# Mutational analysis of a minibinder against an SMI1/KNR4 family protein

The target was an SMI1/KNR4 family protein from Micromonospora.

Target sequence: MNPAGWRQVLLSDDAYALRPPSSVAAVAQVESLLGVGLPADLRALYLATDGVFDKTGQWFVCWPLDEVIKRNQEAWAQEAEGRRQLLGFGDDGTGSPFCVSTSASGHVFIWDPIDAVAYPLATNLADFWRGWHAGTLKT

Starting binder sequence: MILSDYEVFKAIYFLKKLRRRLKKDGGKDEELRRAFLRAASLMLAYFKENGDYAMYHIFSKIFEIQ

Predicted complex (target, then binder):
Amino acid sequence: MNPAGWRQVLLSDDAYALRPPSSVAAVAQVESLLGVGLPADLRALYLATDGVFDKTGQWFVCWPLDEVIKRNQEAWAQEAEGRRQLLGFGDDGTGSPFCVSTSASGHVFIWDPIDAVAYPLATNLADFWRGWHAGTLKT
Amino acid sequence: MILSDYEVFKAIYFLKKLRRRLKKDGGKDEELRRAFLRAASLMLAYFKENGDYAMYHIFSKIFEIQ
Repeated sequence: MNPAGWRQVLLSDDAYALRPPSSVAAVAQVESLLGVGLPADLRALYLATDGVFDKTGQWFVCWPLDEVIKRNQEAWAQEAEGRRQLLGFGDDGTGSPFCVSTSASGHVFIWDPIDAVAYPLATNLADFWRGWHAGTLKT
Repeated sequence: MILSDYEVFKAIYFLKKLRRRLKKDGGKDEELRRAFLRAASLMLAYFKENGDYAMYHIFSKIFEIQ
């Protein structure tokens, strides 16, 4: 989904507030600092917005890029088995990160920090978002 | 009654552990299912009664309580 498509989907109702788009340079800096490539759909999401805020729950479902850097560096420094292969980009409002694989696959996971295990949520980011917004994802 | 941030964290932690056990069992343990629903419903009622609509929304969304 391209950035315009992301904005259309995310603003289809009043549930979310979007930060201004990230620049191409800001996305490239994140990829360089973390040593990973963003999957194409996630990259397009950040070119549409530097974070998706749930207005009712008052948290970033998708984190601003500066939080993506900080939170992944912190999580990877803890060296939990399996977490290094995941790039967190948001959370469920209770501290369980939504992640994509660092191998740039399109699959979306939720990381359970209590048991240090990933659970698959969706095969791609568009389906993840559709299910999350509708409340049909099992997190 | 007012729960501290730590007590709310512990409740979330407990509920996530119960839900994981239910997922592993395929939802077949009826006593566990009832205990989970009772505990989750008590937390929703707590948030609603205390006007914490943000946590009410979050709990409803992640624990599938309608």

All structures and binding outcomes described here were predicted by computation rather than measured.

## The target's G57 and D92 loops

In round 1, the binder mutations K23D and A54Y were predicted to weaken binding. Binder A54 had rested against target G57, while K23 only grazed target K138 and T139. The variant could not be placed reliably on the target. A tyrosine may be too bulky for the space alanine occupied, although its effect was not isolated.

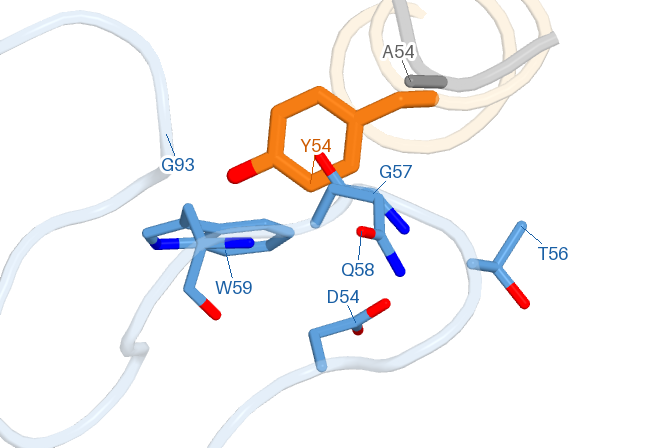
A54Y, overlaid on the parent pose, with the old side chain in gray, the new one in orange and target residues including G57 and Q58 in blue. Only one of the repeated predictions is pictured each time, with dashes for its possible hydrogen bonds; the text counts only contacts that most of the models share.

Round 2 combined K16E, R20L and K61R and scored below the parent sequence, with no dependable binding pose. Binder K16 had formed a salt bridge with target D92 and hydrogen bonds to T94 and S96. Binder R20 and K61 had lain against target Y119 and W132, respectively. Placing glutamate beside D92 probably turned attraction into repulsion.

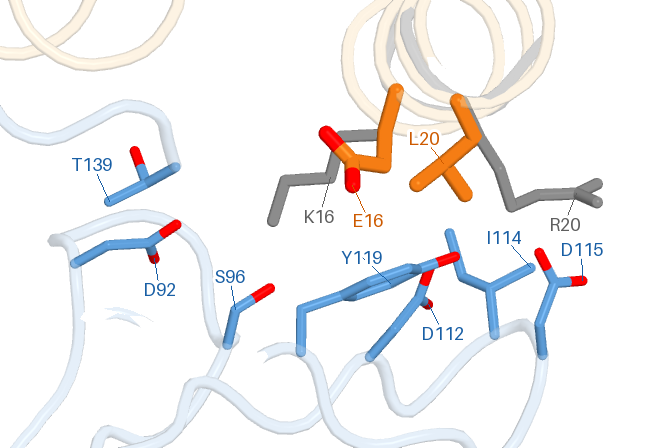
K16E and R20L, overlaid on the parent pose near target D92, S96 and Y119.

Pairing A54Y with I65T in round 3 was computed to be unfavorable, and the binder's position was again uncertain. Binder I65 lay in a loop without lasting target contact, so crowding by Y54 near target G57 was the more plausible cause.

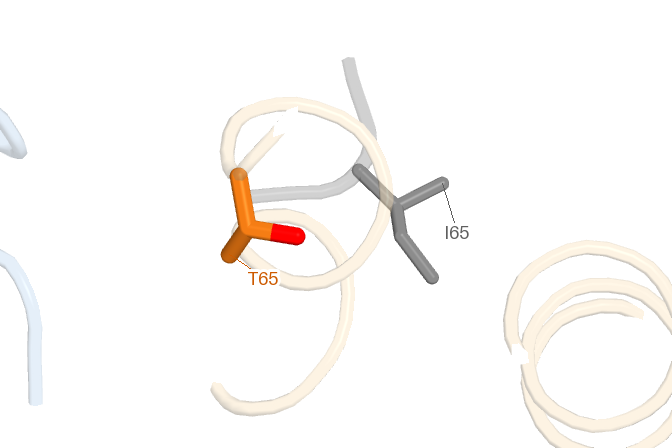
I65T, overlaid on the parent pose, with no target residue near enough to draw.

With K23N, I58M and E64Y, the round 4 variant was predicted to bind worse. Binder I58, in helix 3, had nestled against target G57, W59 and G93, whereas K23 and E64 only brushed the target's C-terminal tail. No reliable complex emerged, but flexible methionine may fill that patch less well than branched isoleucine.

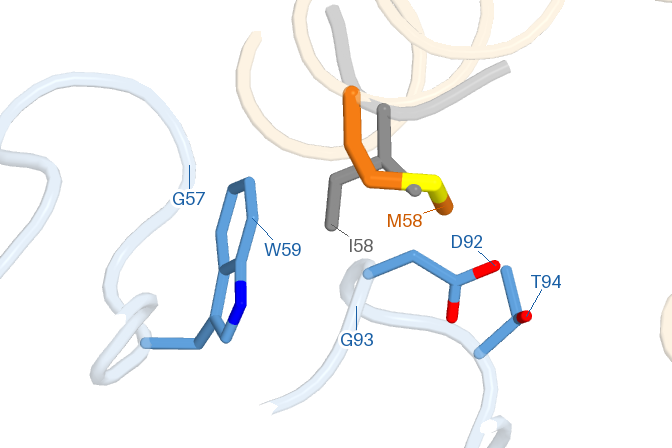
I58M beside target G57, W59 and G93.

Round 5 introduced Y13K, K23A and I58T, and the model judged the variant less likely to bind. It had no well-defined pose. Binder Y13 had covered target I114, so the lysine there and the threonine near target W59 probably both removed useful nonpolar surface. The starting design remained the parent sequence.

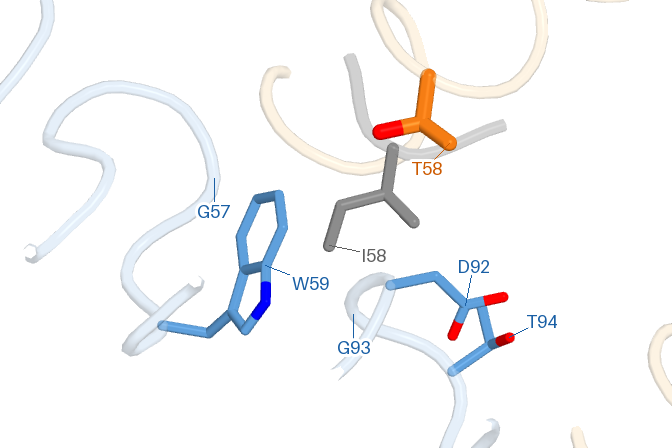
I58T, overlaid on the parent pose near target G57, W59 and G93.

## The surfaces around target I114, W59 and W132

In round 6, K10Y, Y13H and K61R were predicted to strengthen binding greatly, and all three were carried forward. Binder K10 had made no persistent contact, but Y10 joined H13 against target I114. Binder R61, like the lysine before it, lay against target W132 and hydrogen-bonded to the backbone of W132 and H133.

Elsewhere, binder F9 gained contact with target P113 and binder K16 with target T139, while binder H57 lost its hydrogen bond to target D54. Fuller burial of I114 by aromatic rings could explain the gain, though no mutation was tested alone.

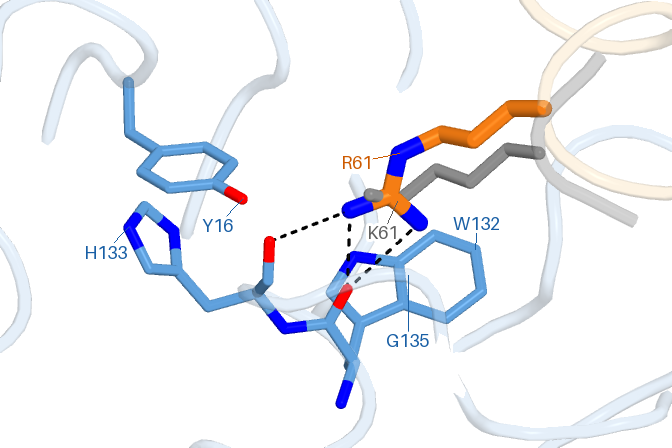
K61R with target Y16, W132, H133 and G135.

Round 7, with F9Q, Y10V and R20E, scored far below the new parent sequence and gave no trustworthy pose. It removed the rings that had covered target P113 and I114. It also reversed the charge of binder R20, which had formed a salt bridge with target D112 and a hydrogen bond to Y119. Either loss could have been costly.

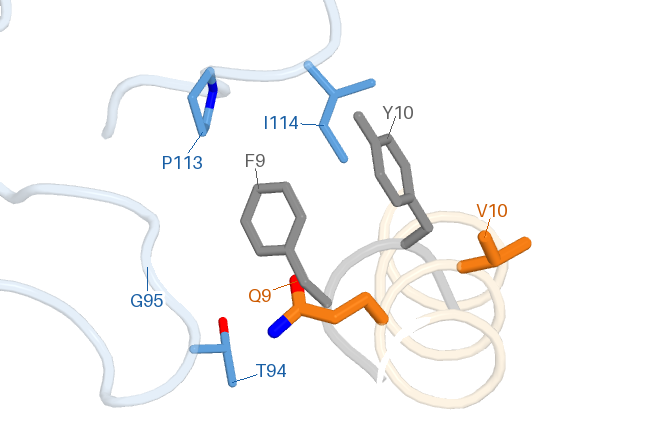
F9Q and Y10V near target P113 and I114.

The round 8 mutations, R19H, H57Y and I58K, were computed to be strongly unfavorable. Binder H19 lacked arginine's faint contact with the target's tail, while Y57 reached target G57 as well as T56. Binder K58 kept isoleucine's neighbors and added a hydrogen bond to the backbone of target G93, which may not have repaid the cost of burying a charge. Binder K16 also lost target T139, and binder E64 lost its salt bridge with target K138.

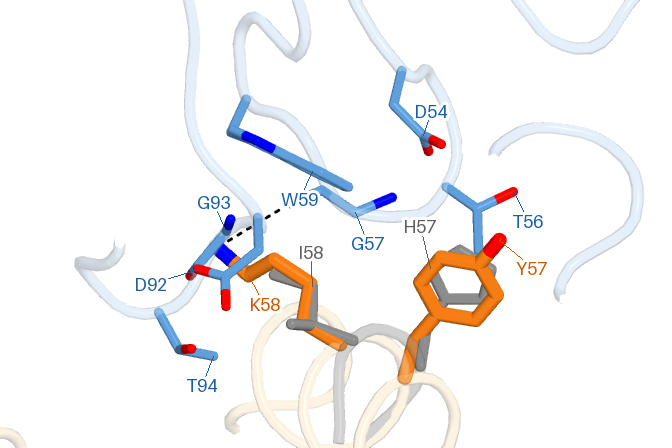
I58K and H57Y with target T56, G57, W59 and G93.

In round 9, the variant carrying F9W, R19L and I58V was predicted to bind much worse. Its placement was unresolved, so only the old contacts offered clues. Tryptophan may have overfilled the space at target P113 and I114, or valine may have left a gap at target W59. Binder R19 had been only marginally engaged.

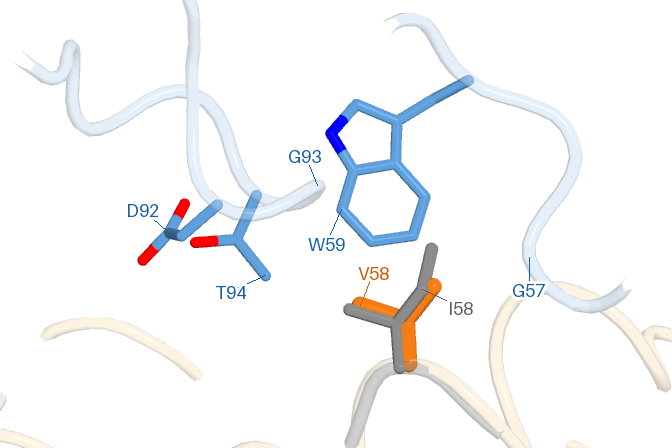
I58V near target G57, W59 and G93.

R20I, R61E and I62T made the round 10 design far less likely to bind, by the model, and no convincing complex formed. Isoleucine could not replace the salt bridge from binder R20 to target D112, nor could glutamate donate the hydrogen bonds that R61 had made to the target backbone. Binder I62, which had touched target D92, also became smaller and more polar.

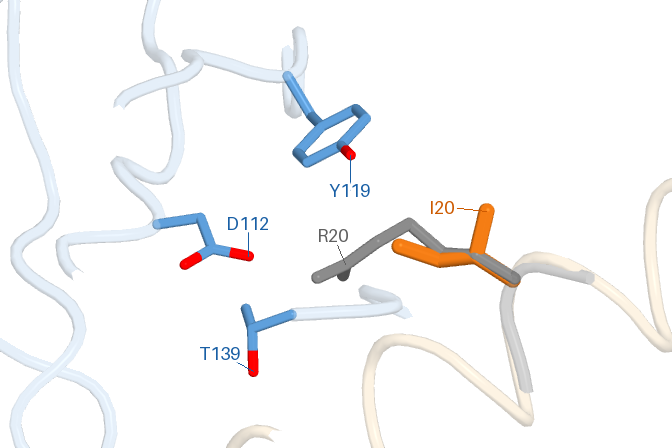
R20I, overlaid on the parent pose near target D112, Y119 and T139.

Round 11 paired H13Q with H57Y and scored far below the parent sequence, leaving the binding mode uncertain. Binder H13 had contacted target I114, and H57 had contacted target T56. Since Y57 had been accommodated in the round 8 complex, losing the ring at position 13 seemed the likelier cause.

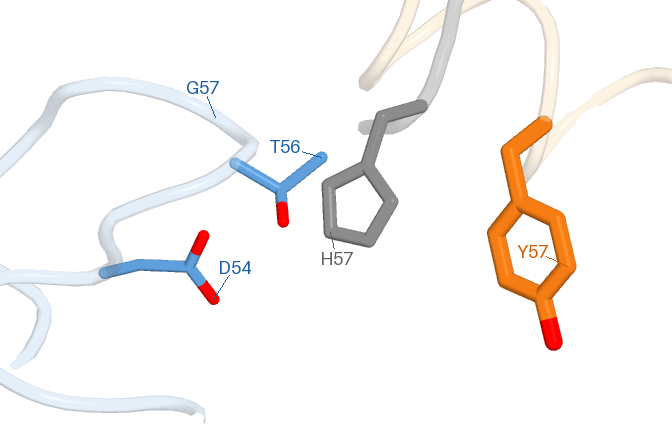
H57Y, overlaid on the parent pose near target D54, T56 and G57.

In round 12, R19E and R61Y were predicted to weaken binding sharply. The model settled on no clear pose. Tyrosine probably could not reproduce arginine's hydrogen bonds to the backbone of target W132 and H133, where the end of a helix would favor a positive charge. A contribution from the peripheral R19E could not be excluded.

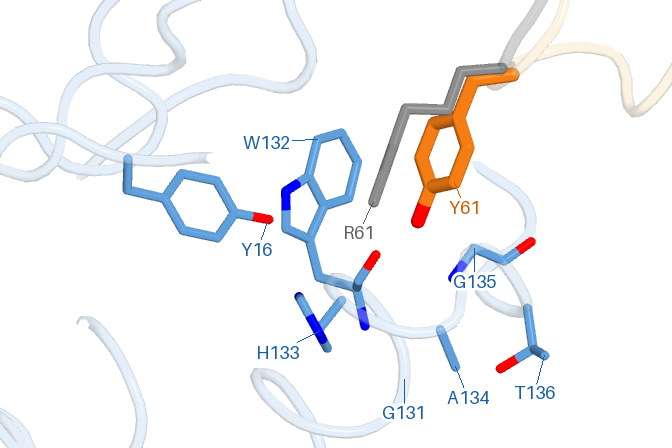
R61Y, overlaid on the parent pose near target W132, H133 and G135.

## Packing at target T94 and D92

The round 13 variant, I12V with L42A, scored about level with the parent sequence and was not kept. Binder V12 touched target T94 as isoleucine had, and position 42, in helix 2, had no sustained target contact in either form. A smaller branched side chain appeared sufficient at position 12.

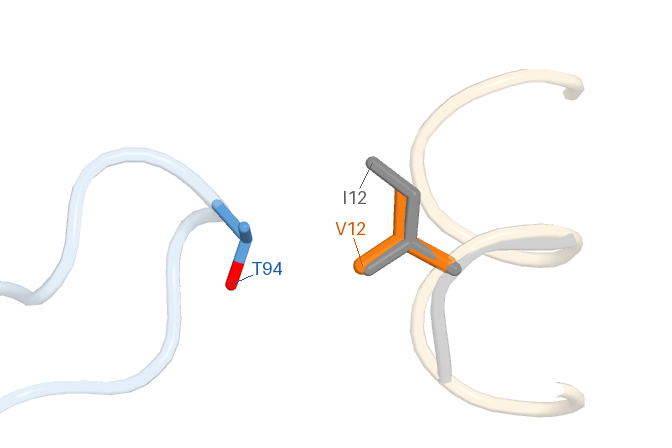
I12V beside target T94.

I12M and I62L, in round 14, were computed to be highly unfavorable, and the binder could not be positioned with confidence. The isoleucines had sat against target T94 and D92, respectively. Both replacements were hydrophobic, suggesting that side-chain shape mattered at one or both sites.

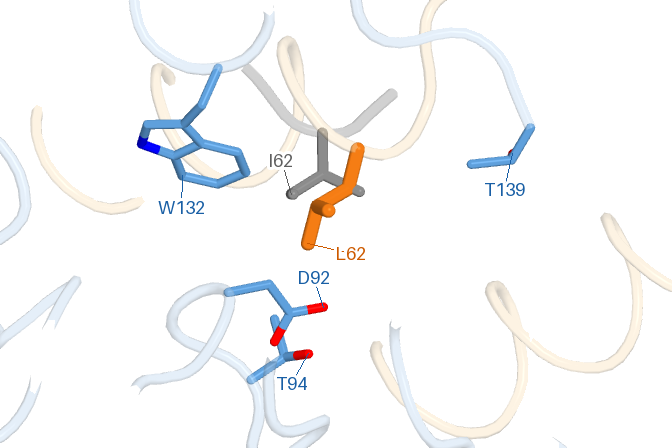
I62L with target D92, T94, W132 and T139.

## The target's C-terminal tail and T56–Q58 loop

Round 15 combined K23D with H57Y and scored above the parent sequence, which it replaced. Binder K23 had lacked a stable partner, but D23 formed a salt bridge with target K138. Binder Y57 extended the contact at target T56 to G57. Either could have supplied the gain. Both had appeared in lower-scoring variants, suggesting that accompanying mutations or the sequence background had caused those declines.

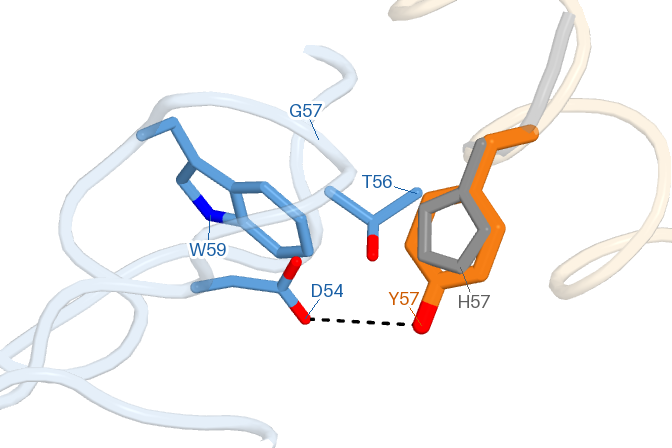
H57Y with target D54, T56, G57 and W59.

With R19G, A54Y and I65T, the round 16 design was predicted to bind much worse. Binder G19 lost arginine's contact with target K138, Y54 touched target Q58 in addition to G57, and position 65 stayed unengaged. Binder R61 lost its hydrogen bond to target H133, and binder I62 lost contact with target W132. Glycine may have loosened helix 1, and tyrosine may have displaced helix 3.

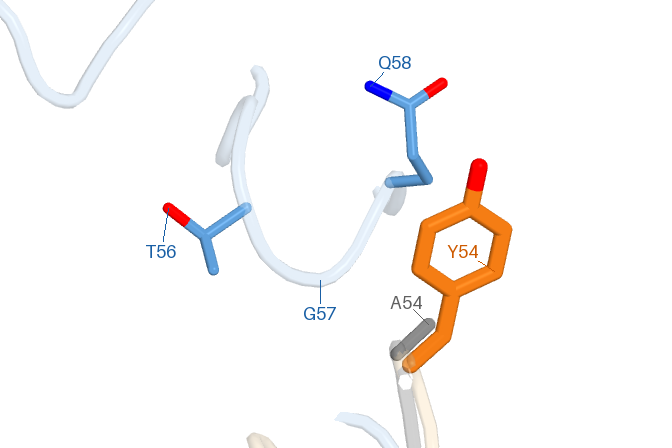
A54Y beside target T56, G57 and Q58.

In round 17, R19G, I65T and Q66V were predicted to weaken binding. Binder positions 65 and 66 held no lasting contact before or after. As in round 16, positions 19, 61 and 62 lost their links to target K138, H133 and W132, and new contacts from binder H13 and I62 to target T94 apparently did not compensate. The repeated losses implicated R19G or I65T, while the milder decline was consistent with an added cost from A54Y in round 16.

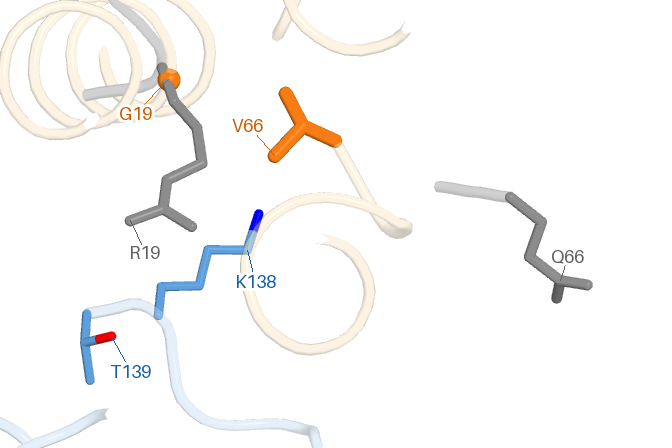
R19G and Q66V with target K138 and T139.

## The complete interface

The best design came from round 15. It carried K10Y, Y13H, K23D, H57Y and K61R, had a confidently modelled interface, and was predicted to bind far better than the starting design.

Final binder sequence: MILSDYEVFYAIHFLKKLRRRLDKDGGKDEELRRAFLRAASLMLAYFKENGDYAMYYIFSRIFEIQ

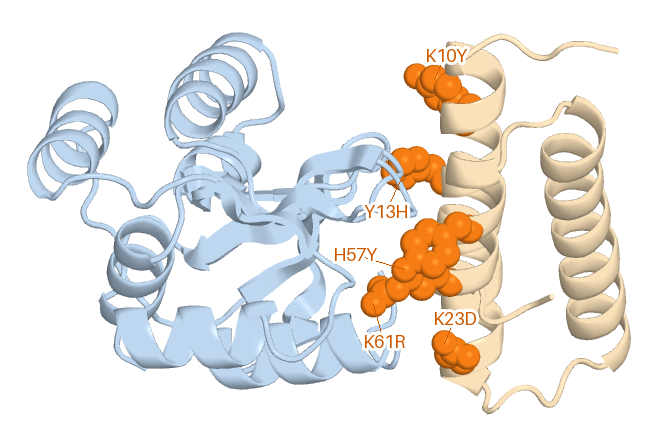
The final complex, with the target in pale blue, the binder in pale orange and side chains that differ from the start as orange spheres.

On binder helix 1, the predictions favored rings at positions 9, 10 and 13 around target I114, and isoleucine or valine at 12 against target T94. They also favored complementary charges, with binder K16, K17 and D23 paired with target D92, D115 and K138, respectively. Arginines at 19 and 20 lay against target K138 and Y119.

On helix 3, they favored a small residue at 54, tyrosine at 57 over target T56 and G57, and isoleucines at 58 and 62 against target W59 and W132. Position 61 suited a positively charged hydrogen-bond donor facing the backbone of target W132 and H133.

Because mutations came in groups, individual preferences remained inferences. The predictions argued against acidic residues at binder positions 16, 20 and 61, bulk at 54, polar residues at 58, glycine at 19, and removal of the rings around target I114.